# Reading a nanobody interface on competence/damage-inducible protein A

The target is competence/damage-inducible protein A from Pseudomonadota, and the sequence shown may be only one domain of it. The binder is a nanobody. Every structure and binding effect described here is a computed prediction; none was measured.

Target sequence: MPGTRIKKEETHSMNPTAAVIIIGNEILSGRTEDTNISHIARRLSDVGIALIECRVVRDREDEIIEAVNALRTKYSYVFTTGGIGPTHDDITIPSLAKAFGVAVERNIQVESKLREHYASRTNASNLRMADFPAGASVVWHGEQFAPGCIMENVIVLAGLPRVMHIMLEAALPMLQHGQPTHTRQVDVWAYESQIAEGLETVQNQFPNLDIGSYPYKIDGRVGTALVARGTNAAEVEAAFDAISDMLANVGAEVRAA

Starting nanobody: QVQLVESGGSLVQPGGSLRLSCAASGRTDSIYAMGWFRQAPGKEREFVAAIIWSTGSTNYADSAKGRFTLSRDNTKNTVYLQMNSLKPDDTAVYYCAAMLYPGRHRREEGYDYWGQGTQVTVSS

In silico complex, binder last:
């Protein structure tokens, strides 16, 4: 029976999966454009963790709890961004503790660092950033600002991009990695509707790949980027060849790189 | 690789106490957390307790809270499950497990290495 290795530990190991929760009224109000999702997606792709789902929720306890509980049971990892600053609106940590049914605890080492950093400006608000769910691991990044944490499979990050980037880089080595994603792309001067049928046919030939189209417009001229993405480099190349053949058959003008 | 060996399982009377041990060997510096699970005849394996290797922080299943204490010997790569006030419902094979990466402590899927199990029988 040739199916003894159908699941195949080496050929069919699935990459770890992830979701992101953006906690931020400023994103939902349109006050701030989010850049955190794309950064996290790129960095996870580099280490072979598949980002599957993103949610944006308000800074409200019930919404944070619902999202965390829904996603942490579905994916290998859940990243949260936002809500860990010193203000009363920063409720991510107490909401997470409630989602896990644990107390919030002050981390002595983090508190000590915050008192040193703030000195005479130390107050109850900035010391709150030393509070974490009981059972969480503090993720030290070596910088002056308060660290994030990992609670089970939930990774807590800041909302401010520069701080979030540093926290993410400190957390990634602690996580299980997978196979990096391979990507091939060709841009054409055509509407999506002109290539959609052919692209669907290619997708059906390669059901394990993510094959997509992304429209663009440059100097008034409409085009489409065609992308094949997956963890098997040979399959990605074969799919790219099939896309190129399809484009030749429909007579699509390839955009010069 | 990590190898785990449980010991200490035996027959005890209701209300009694028992201490289980799990000795870890091999690449023990790669362990993120250790857990105990149990499986009674005809039932699914269920979570009992977990401890984060570096911090000693613990969490317990509801059935274990207040009765069981999980601890780590810092000088040996060994964890202990102290079980007090034992009940017939605690009868099961108890398994030690090691988690190499952050994950859901209560789910067996997060644990990469497992011991052979040790039998605990609480006589009725």
């Amino acid at each position: 029976m040739p199916g003894t290795r159908i699941k195949k530990e080496e050929t069919h190991s699935m990459n770890p999966t992830a979701a992101v929760i953006i906690i931020g009224n400023e994103i939902l109000s349109g006050r701030t454009e989010d850049t955190n999702i794309s950064h996290i997606a790129r960095r996870l792709s580099d280490v072979g963790i598949a980002l599957i789902e993103c949610r944006v929720v308000r800074d409200r306890e019930d919404e944070i709890i619902e999202a965390v509980n829904a996603l942490r049971t579905k994916y290998s990892y859940v990243f949260t961004t936002g809500g860990i600053g010193p203000t009363h609106d920063d409720i991510t940590i107490p909401s997470l503790a409630k989602a896990f049914g644990v107390a919030v605890e002050r981390n002595i080492q983090v508190e000590s660092k915050l008192r040193e950093h703030y000195a005479s400006r130390t107050n109850a608000s900035n010391l709150r950033m030393a509070d974490f769910p009981a059972g969480a691991s503090v993720v030290w990044h070596g910088e002056q600002f308060a660290p994030g944490c990992i609670m089970e499979n939930v990774i807590v990050l800041a909302g401010l991009p520069r701080v979030m980037h540093i926290m993410l880089e400190a957390a990634l080595p602690m996580l299980q990695h997978g196979q990096p994603t391979h990507t091939r792309q060709v841009d054409v001067w055509a509407y999506e509707s002109q290539i959609a049928e052919g692209l669907e046919t290619v997708q059906n030939q390669f059901p394990n790949l993510d094959i997509g189209s992304y429209p663009y417009k440059i100097d008034g001229r409409v085009g489409t980027a065609l992308v094949a993405r997956g963890t098997n480099a040979a399959e990605v190349e074969a799919a790219f060849d099939a896309i190129s053949d399809m484009l030749a058959n429909v007579g699509a003008e390839v955009r010069a790189a | 690789q990590v190898q785990l060996v449980e010991s200490g399982g035996s027959l005890v009377q209701p209300g009694g106490s028992l201490r289980l041990s799990c000795a870890a060997s091999g690449r023990t510096d790669s362990i993120y957390a250790m857990g105990w699970f149990r499986q009674a005849p005809g039932k699914e394996r269920e979570f009992v307790a977990a401890i984060i290797w570096s911090t000693g922080s613990t969490n317990y299943a509801d059935s274990a809270k207040g009765r069981f204490t999980l601890s780590r010997d810092n000088t040996k790569n060994t964890v202990y499950l102290q079980m007090n006030s034992l009940k017939p419902d605690d009868t099961a094979v108890y398994y030690c497990a090691a988690m190499l990466y952050p994950g859901r402590h209560r789910r067996e899927e997060g644990y990469d290495y497992w011991g052979q199990g040790t039998q605990v029988t609480v006589s009725s």

The target site combines a loop around Gly135 and Ser137, a strand at Ile150 leading into a loop at Glu152 and Asn153, a helix end at Thr73, and a loop at Leu175 and Gln176. In the starting model, the binder's CDR3 does most of the work: Tyr101 packs on Leu175 and Gln176, Pro102 on Ile150 and Leu175, Arg104 on Thr73 and Asn153, and His105 on Glu152. Binder Gly103 pairs backbone to backbone with Glu152. Tyr32 in CDR1 hydrogen-bonds to Ser137, and Ser57 in CDR2 to the backbone of Gly135.

Each candidate below mutates the current baseline, the best design so far.

## Ser57→Arg

What happens when the small polar Ser57, in CDR2, becomes a long, positively charged arginine? The candidate scores level with the baseline, which stays. Serine's hydrogen bond to the Gly135 backbone is lost, while arginine forms a salt bridge with target Glu105 and still packs on Gly135. The pose shifts too. Perhaps the new charge pairing merely offsets the lost hydrogen bond.

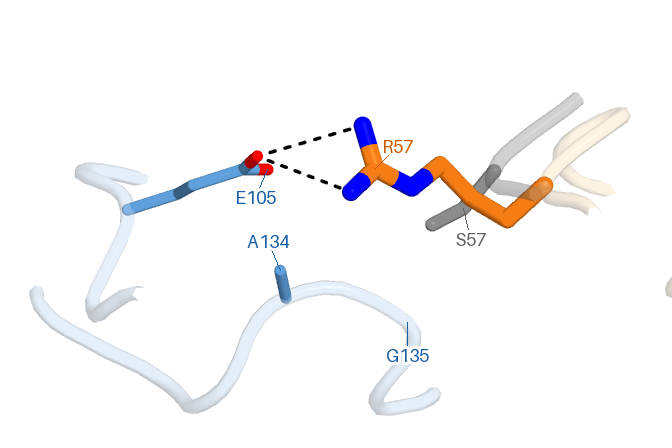
Close-up of Ser57→Arg, with the old side chain in gray, the new one in orange and target residues Glu105, Ala134 and Gly135 in blue. Throughout, dashed lines are the polar contacts of just the one model drawn; the description keeps to bonds found in a majority of the models.

## Tyr101→Gly

Can CDR3 do without the side chain of Tyr101? This candidate scores far below the baseline, which is kept. Tyrosine packs on target Leu175 and Gln176; with glycine, the model no longer places the residue reliably. Glycine has no side chain to pack with, which probably matters here.

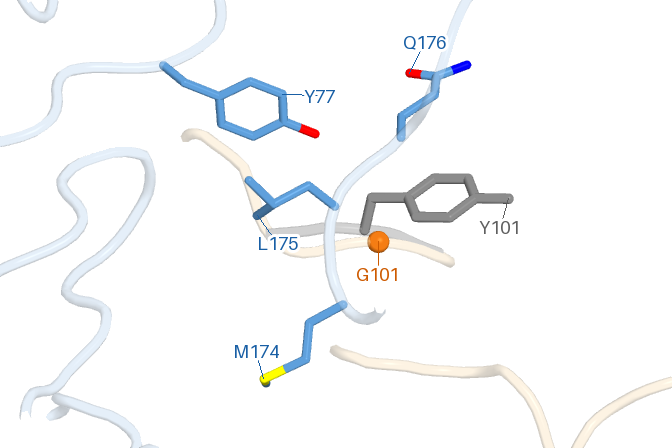
Close-up of Tyr101→Gly, laid onto the earlier design's pose, with target residues Tyr77, Met174, Leu175 and Gln176.

## His105→Val

How does the CDR3 residue His105 compare with valine, which is smaller and nonpolar? The candidate scores above the baseline and replaces it. Oddly, the direct contact shrinks: histidine packs on target Glu152, and valine only grazes it. Elsewhere, binder Tyr32 gains a hydrogen bond to the Glu152 backbone, which may contribute, but the contacts don't fully explain the gain.

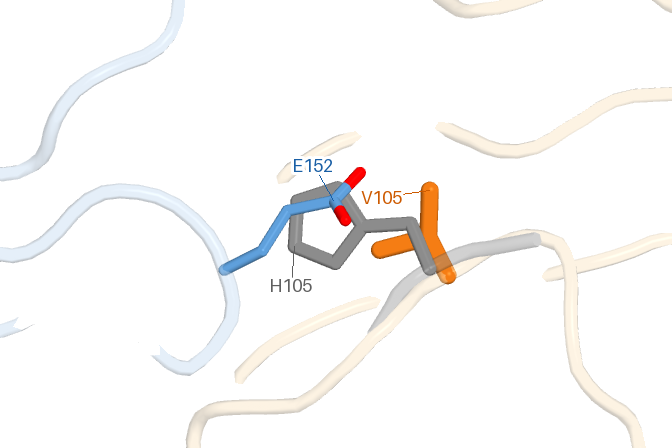
Close-up of His105→Val, with target residue Glu152.

## Thr55→Ser + Asn59→Ile + Val105→Leu

What do two CDR2 mutations and a larger nonpolar residue in CDR3 do together? They score about even with the baseline, so none is carried forward. Ser55 and Ile59 make only slight contacts, as Thr55 and Asn59 did. Leu105 packs on target Glu152 and hydrogen-bonds to it through its own backbone, and binder Ile52 now packs on Gly135. Why these added contacts bring no predicted benefit is unclear.

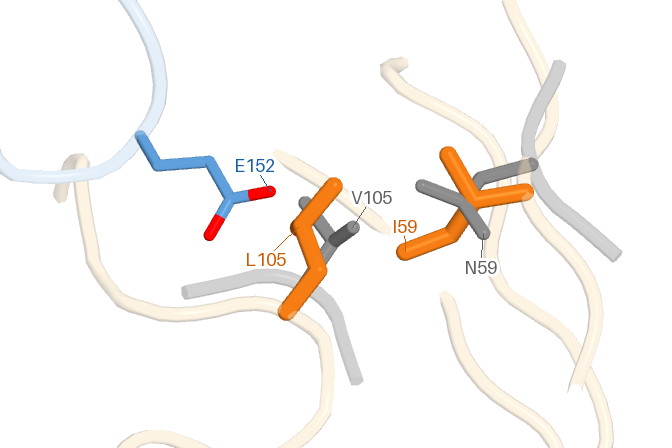
Close-up of Val105→Leu and Asn59→Ile, with target residue Glu152.

## Asn59→Tyr + Gly103→Asn + Arg104→Ser

Suppose CDR2 gains an aromatic ring while CDR3 exchanges its glycine and its arginine: what follows? The trio scores far below the baseline, which remains. The binder adopts a different pose, in which Tyr59 packs on target Ala103 and Ala134 and hydrogen-bonds to the Ala103 backbone. Asn103 and Ser104 make only slight contacts, and Arg104's packing on Thr73 and Asn153 is gone. Short serine may be a poor stand-in for arginine, but the three effects can't be separated.

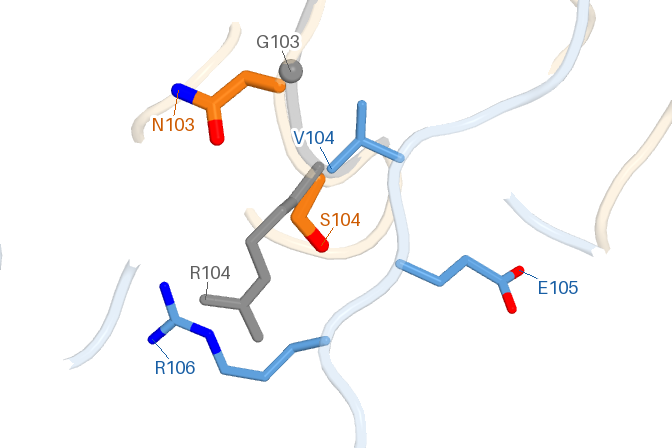
Close-up of Arg104→Ser and Gly103→Asn, with the old binder laid onto the new pose and target residues Val104, Glu105 and Arg106.

## Pro102→Met

Does the CDR3 position held by Pro102 accept a longer, more flexible nonpolar side chain? The candidate is predicted to weaken binding greatly, and the baseline holds. Proline packs on target Ile150, whereas methionine has no dependable placement. Both are nonpolar, so methionine's extra bulk or flexibility may be the problem.

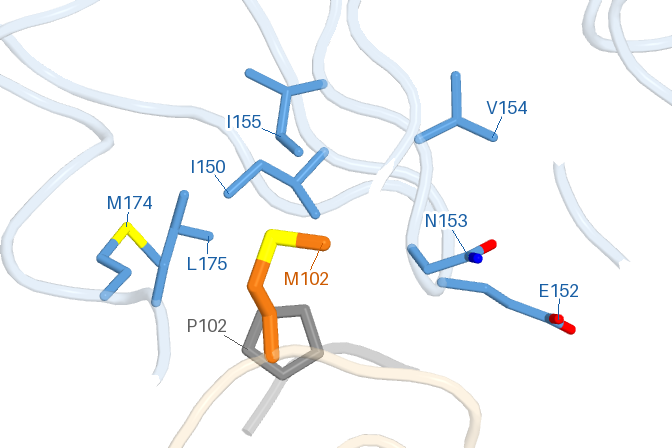
Close-up of Pro102→Met, with target residues Ile150, Glu152, Asn153, Val154, Ile155, Met174 and Leu175.

## Ser57→Val + Tyr101→Glu + Arg104→Pro

What if one CDR2 residue turns nonpolar while CDR3 trades a tyrosine for an acid and an arginine for proline? This candidate falls far below the baseline, which survives. Before the change, Tyr101 packs on target Leu175 and Gln176, Arg104 packs on Thr73 and Asn153, and Ser57 makes light contact near Gly135. Afterwards, none of the three is placed with confidence. Losing both large CDR3 side chains plausibly hurts, though no single mutation can be blamed.

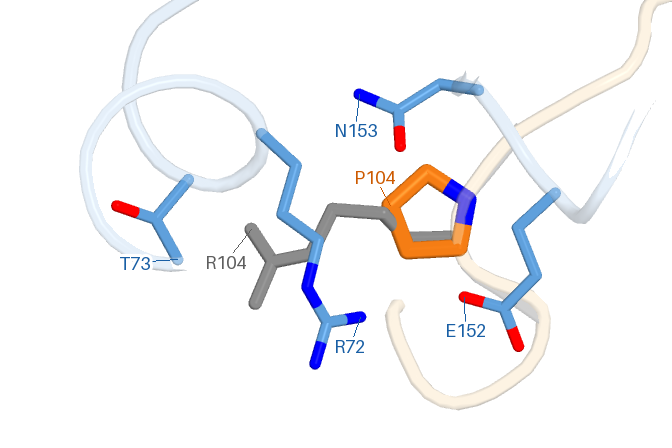
Close-up of Arg104→Pro, laid onto the earlier design's pose, with target residues Arg72, Thr73, Glu152 and Asn153.

## Ser54→Met + Thr55→Ile + Arg104→Tyr

Can CDR2 turn greasier while tyrosine replaces Arg104 in CDR3? The combination scores far below the baseline, which is retained. Ser54 had hydrogen-bonded to target Ser137, and Arg104 had packed on Thr73 and Asn153; the new residues have no trustworthy pose. Methionine's side chain is a poor substitute for serine's hydrogen bonding, but the combination hides each mutation's share.

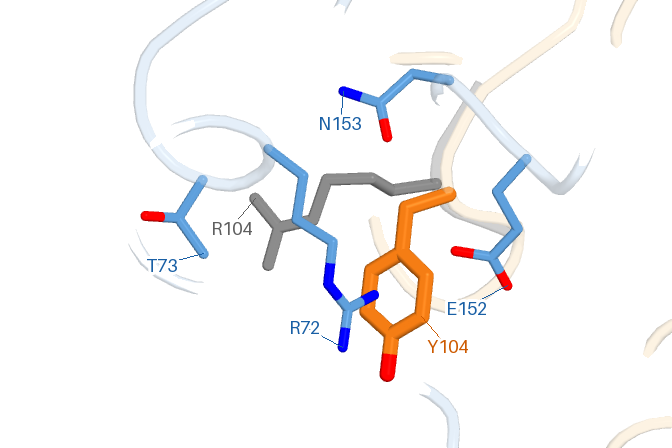
Close-up of Arg104→Tyr, laid onto the earlier design's pose, with target residues Arg72, Thr73, Glu152 and Asn153.

## Tyr32→Lys

How does CDR1 fare when Tyr32 becomes a positively charged lysine? Binding is predicted to weaken greatly, so the baseline is unchanged. Tyrosine's hydrogen bond to the Glu152 backbone disappears, and the model can't settle on a pose for lysine. Lysine's charge may be costly to bury here, but the contacts alone don't settle the matter.

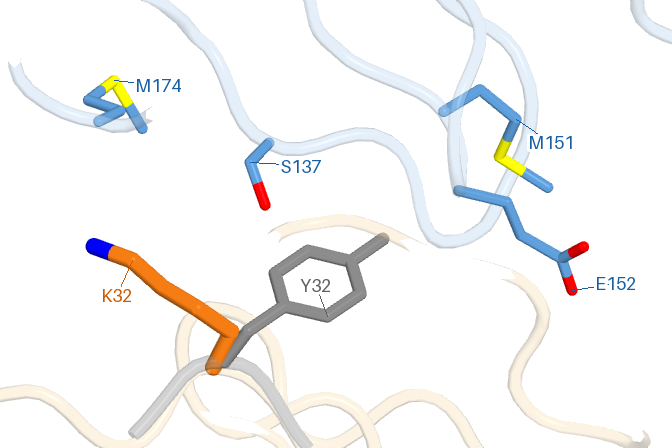
Close-up of Tyr32→Lys, laid onto the earlier design's pose, with target residues Ser137, Met151, Glu152 and Met174.

## Ile52→Tyr

What does an aromatic ring with a hydroxyl group do in place of CDR2's Ile52? This candidate is predicted to strengthen binding and becomes the new baseline. Isoleucine only brushes target Gly135 and Ser137; tyrosine packs on Glu152 and hydrogen-bonds to it. Tyrosine's mix of aromatic surface and polar hydroxyl probably suits this spot.

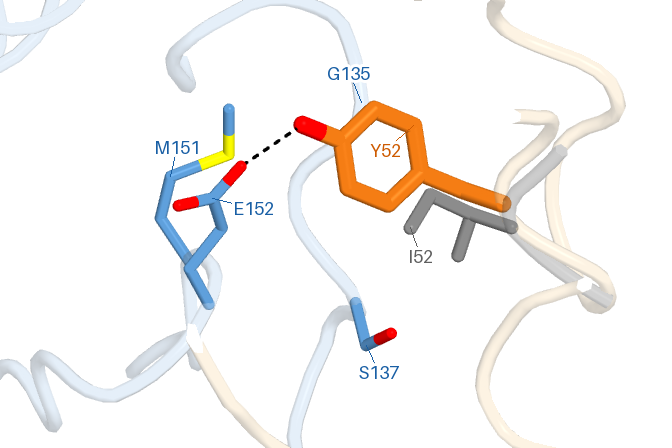
Close-up of Ile52→Tyr, with target residues Gly135, Ser137, Met151 and Glu152.

## Gly103→Glu

Can Gly103, in CDR3, carry an acidic side chain? The candidate scores below the baseline, which stays in place. Glycine's backbone pairing with target Glu152 gives way to slight contact with Glu152 and Asn153. Two gains don't make up for it: Tyr52 packs on Gly135, and Arg104 hydrogen-bonds to the Arg72 backbone. Any added side chain may disturb such close backbone pairing.

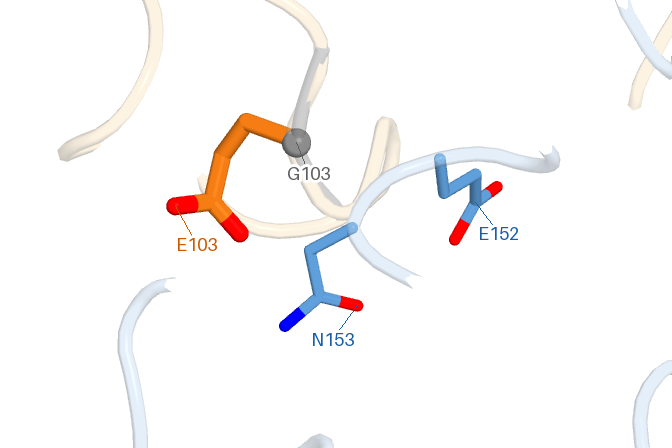
Close-up of Gly103→Glu, with target residues Glu152 and Asn153.

## Leu100→Thr + Pro102→Ala + Glu108→Pro

What comes of three CDR3 mutations at once, two of them at positions without steady target contact? The result is a tie, and the baseline stands. Ala102 gives up proline's packing on target Ile150 but pairs backbone to backbone with Met174. Tyr101 also packs on Met174, Tyr52 on Gly135, and Trp114 pairs with the Gly3 backbone. The contacts don't show why these gains leave the score flat.

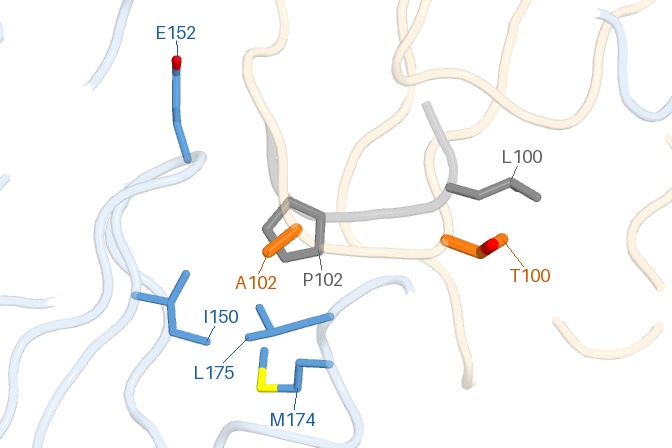
Close-up of Pro102→Ala and Leu100→Thr, with target residues Ile150, Glu152, Met174 and Leu175.

## Tyr32→Leu + Pro102→Ala + Glu108→Pro

And if the two latter mutations are instead joined by leucine at position 32, in CDR1? This candidate scores above the baseline and takes its place. Leu32 loses tyrosine's packing on target Glu152 and its hydrogen bond to that residue's backbone, keeping only light contact with Ser137 and Met174. Ala102 packs on Tyr77 and pairs with the Met174 backbone. Tyr52 adds packing on Gly135 and Met151, while Ser54 swaps its hydrogen bond to Ser137 for one to the Gly135 backbone. Small alanine may let CDR3 sit closer, but the gain belongs to the set.

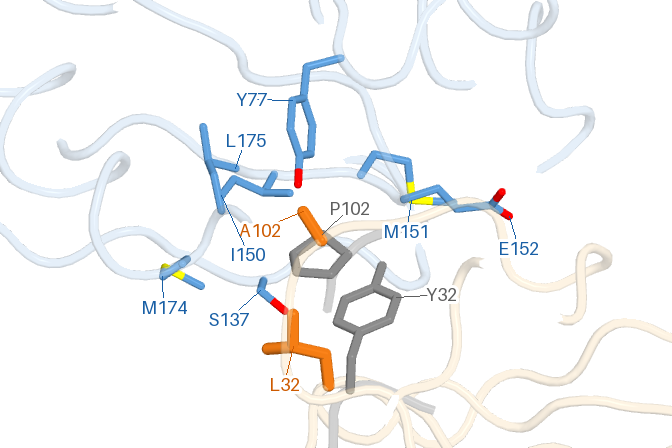
Close-up of Pro102→Ala and Tyr32→Leu, with target residues Tyr77, Ser137, Ile150, Met151, Glu152, Met174 and Leu175.

## Arg104→Tyr

Can tyrosine, tried alone this time, replace Arg104 in CDR3? The candidate scores below the baseline, which is kept. Tyrosine still packs on target Thr73 but loses Asn153. Binder Gly103 gains backbone pairing with Asn153, and Arg107 packs on Thr73 and hydrogen-bonds to its backbone, yet the score drops. Tyrosine probably can't replace arginine's long, charged side chain.

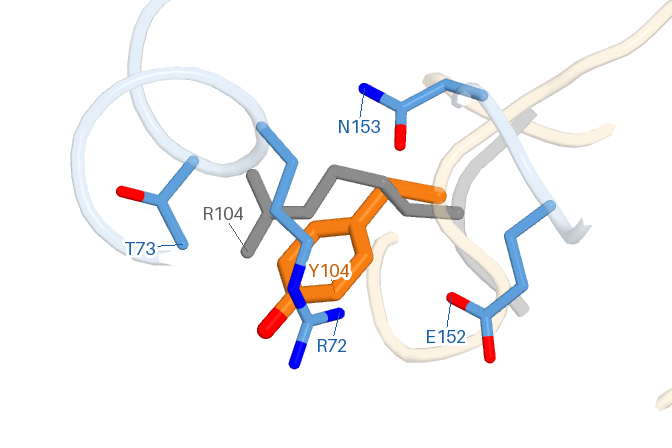
Close-up of Arg104→Tyr, with target residues Arg72, Thr73, Glu152 and Asn153.

## The best design

The overall best is the start plus His105→Val, Ile52→Tyr, Tyr32→Leu, Pro102→Ala and Glu108→Pro. It scores far above the start, with a confidently modelled interface.

Final nanobody: QVQLVESGGSLVQPGGSLRLSCAASGRTDSILAMGWFRQAPGKEREFVAAIYWSTGSTNYADSAKGRFTLSRDNTKNTVYLQMNSLKPDDTAVYYCAAMLYAGRVRRPEGYDYWGQGTQVTVSS

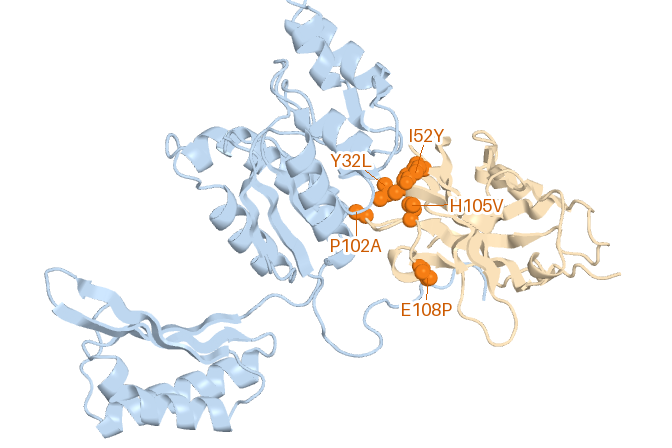
The whole final complex, with the target in pale blue, the binder in pale orange and the side chains that differ from the start as orange spheres.

## What this target wants from a binder

The predictions favor a CDR3 that lies along the target's Glu152 strand end and reaches Met174 to Gln176. Position 101 wants tyrosine's large aromatic side chain; glycine there fails alone. Position 102 rejects methionine but accepts alanine, at least alongside other mutations. Position 103 is best left as glycine, whose backbone pairs with Glu152. Position 104 favors arginine against Thr73 and Asn153: tyrosine alone is worse, and serine and proline appear only in failing combinations. At position 105, valine beats histidine, and leucine brings no clear further gain.

In CDR2, tyrosine at 52 is favored for packing and hydrogen bonding at Glu152. Ser54 and Thr55 both hydrogen-bond to the Gly135 backbone in the final model, so small polar residues look sensible there, though larger nonpolar ones were tested only in combination. Position 57 gains nothing from arginine. In CDR1, lysine at 32 is best avoided, while leucine is accepted as part of a winning set.

More contacts didn't always mean a better score, so a new contact is best weighed against what it displaces.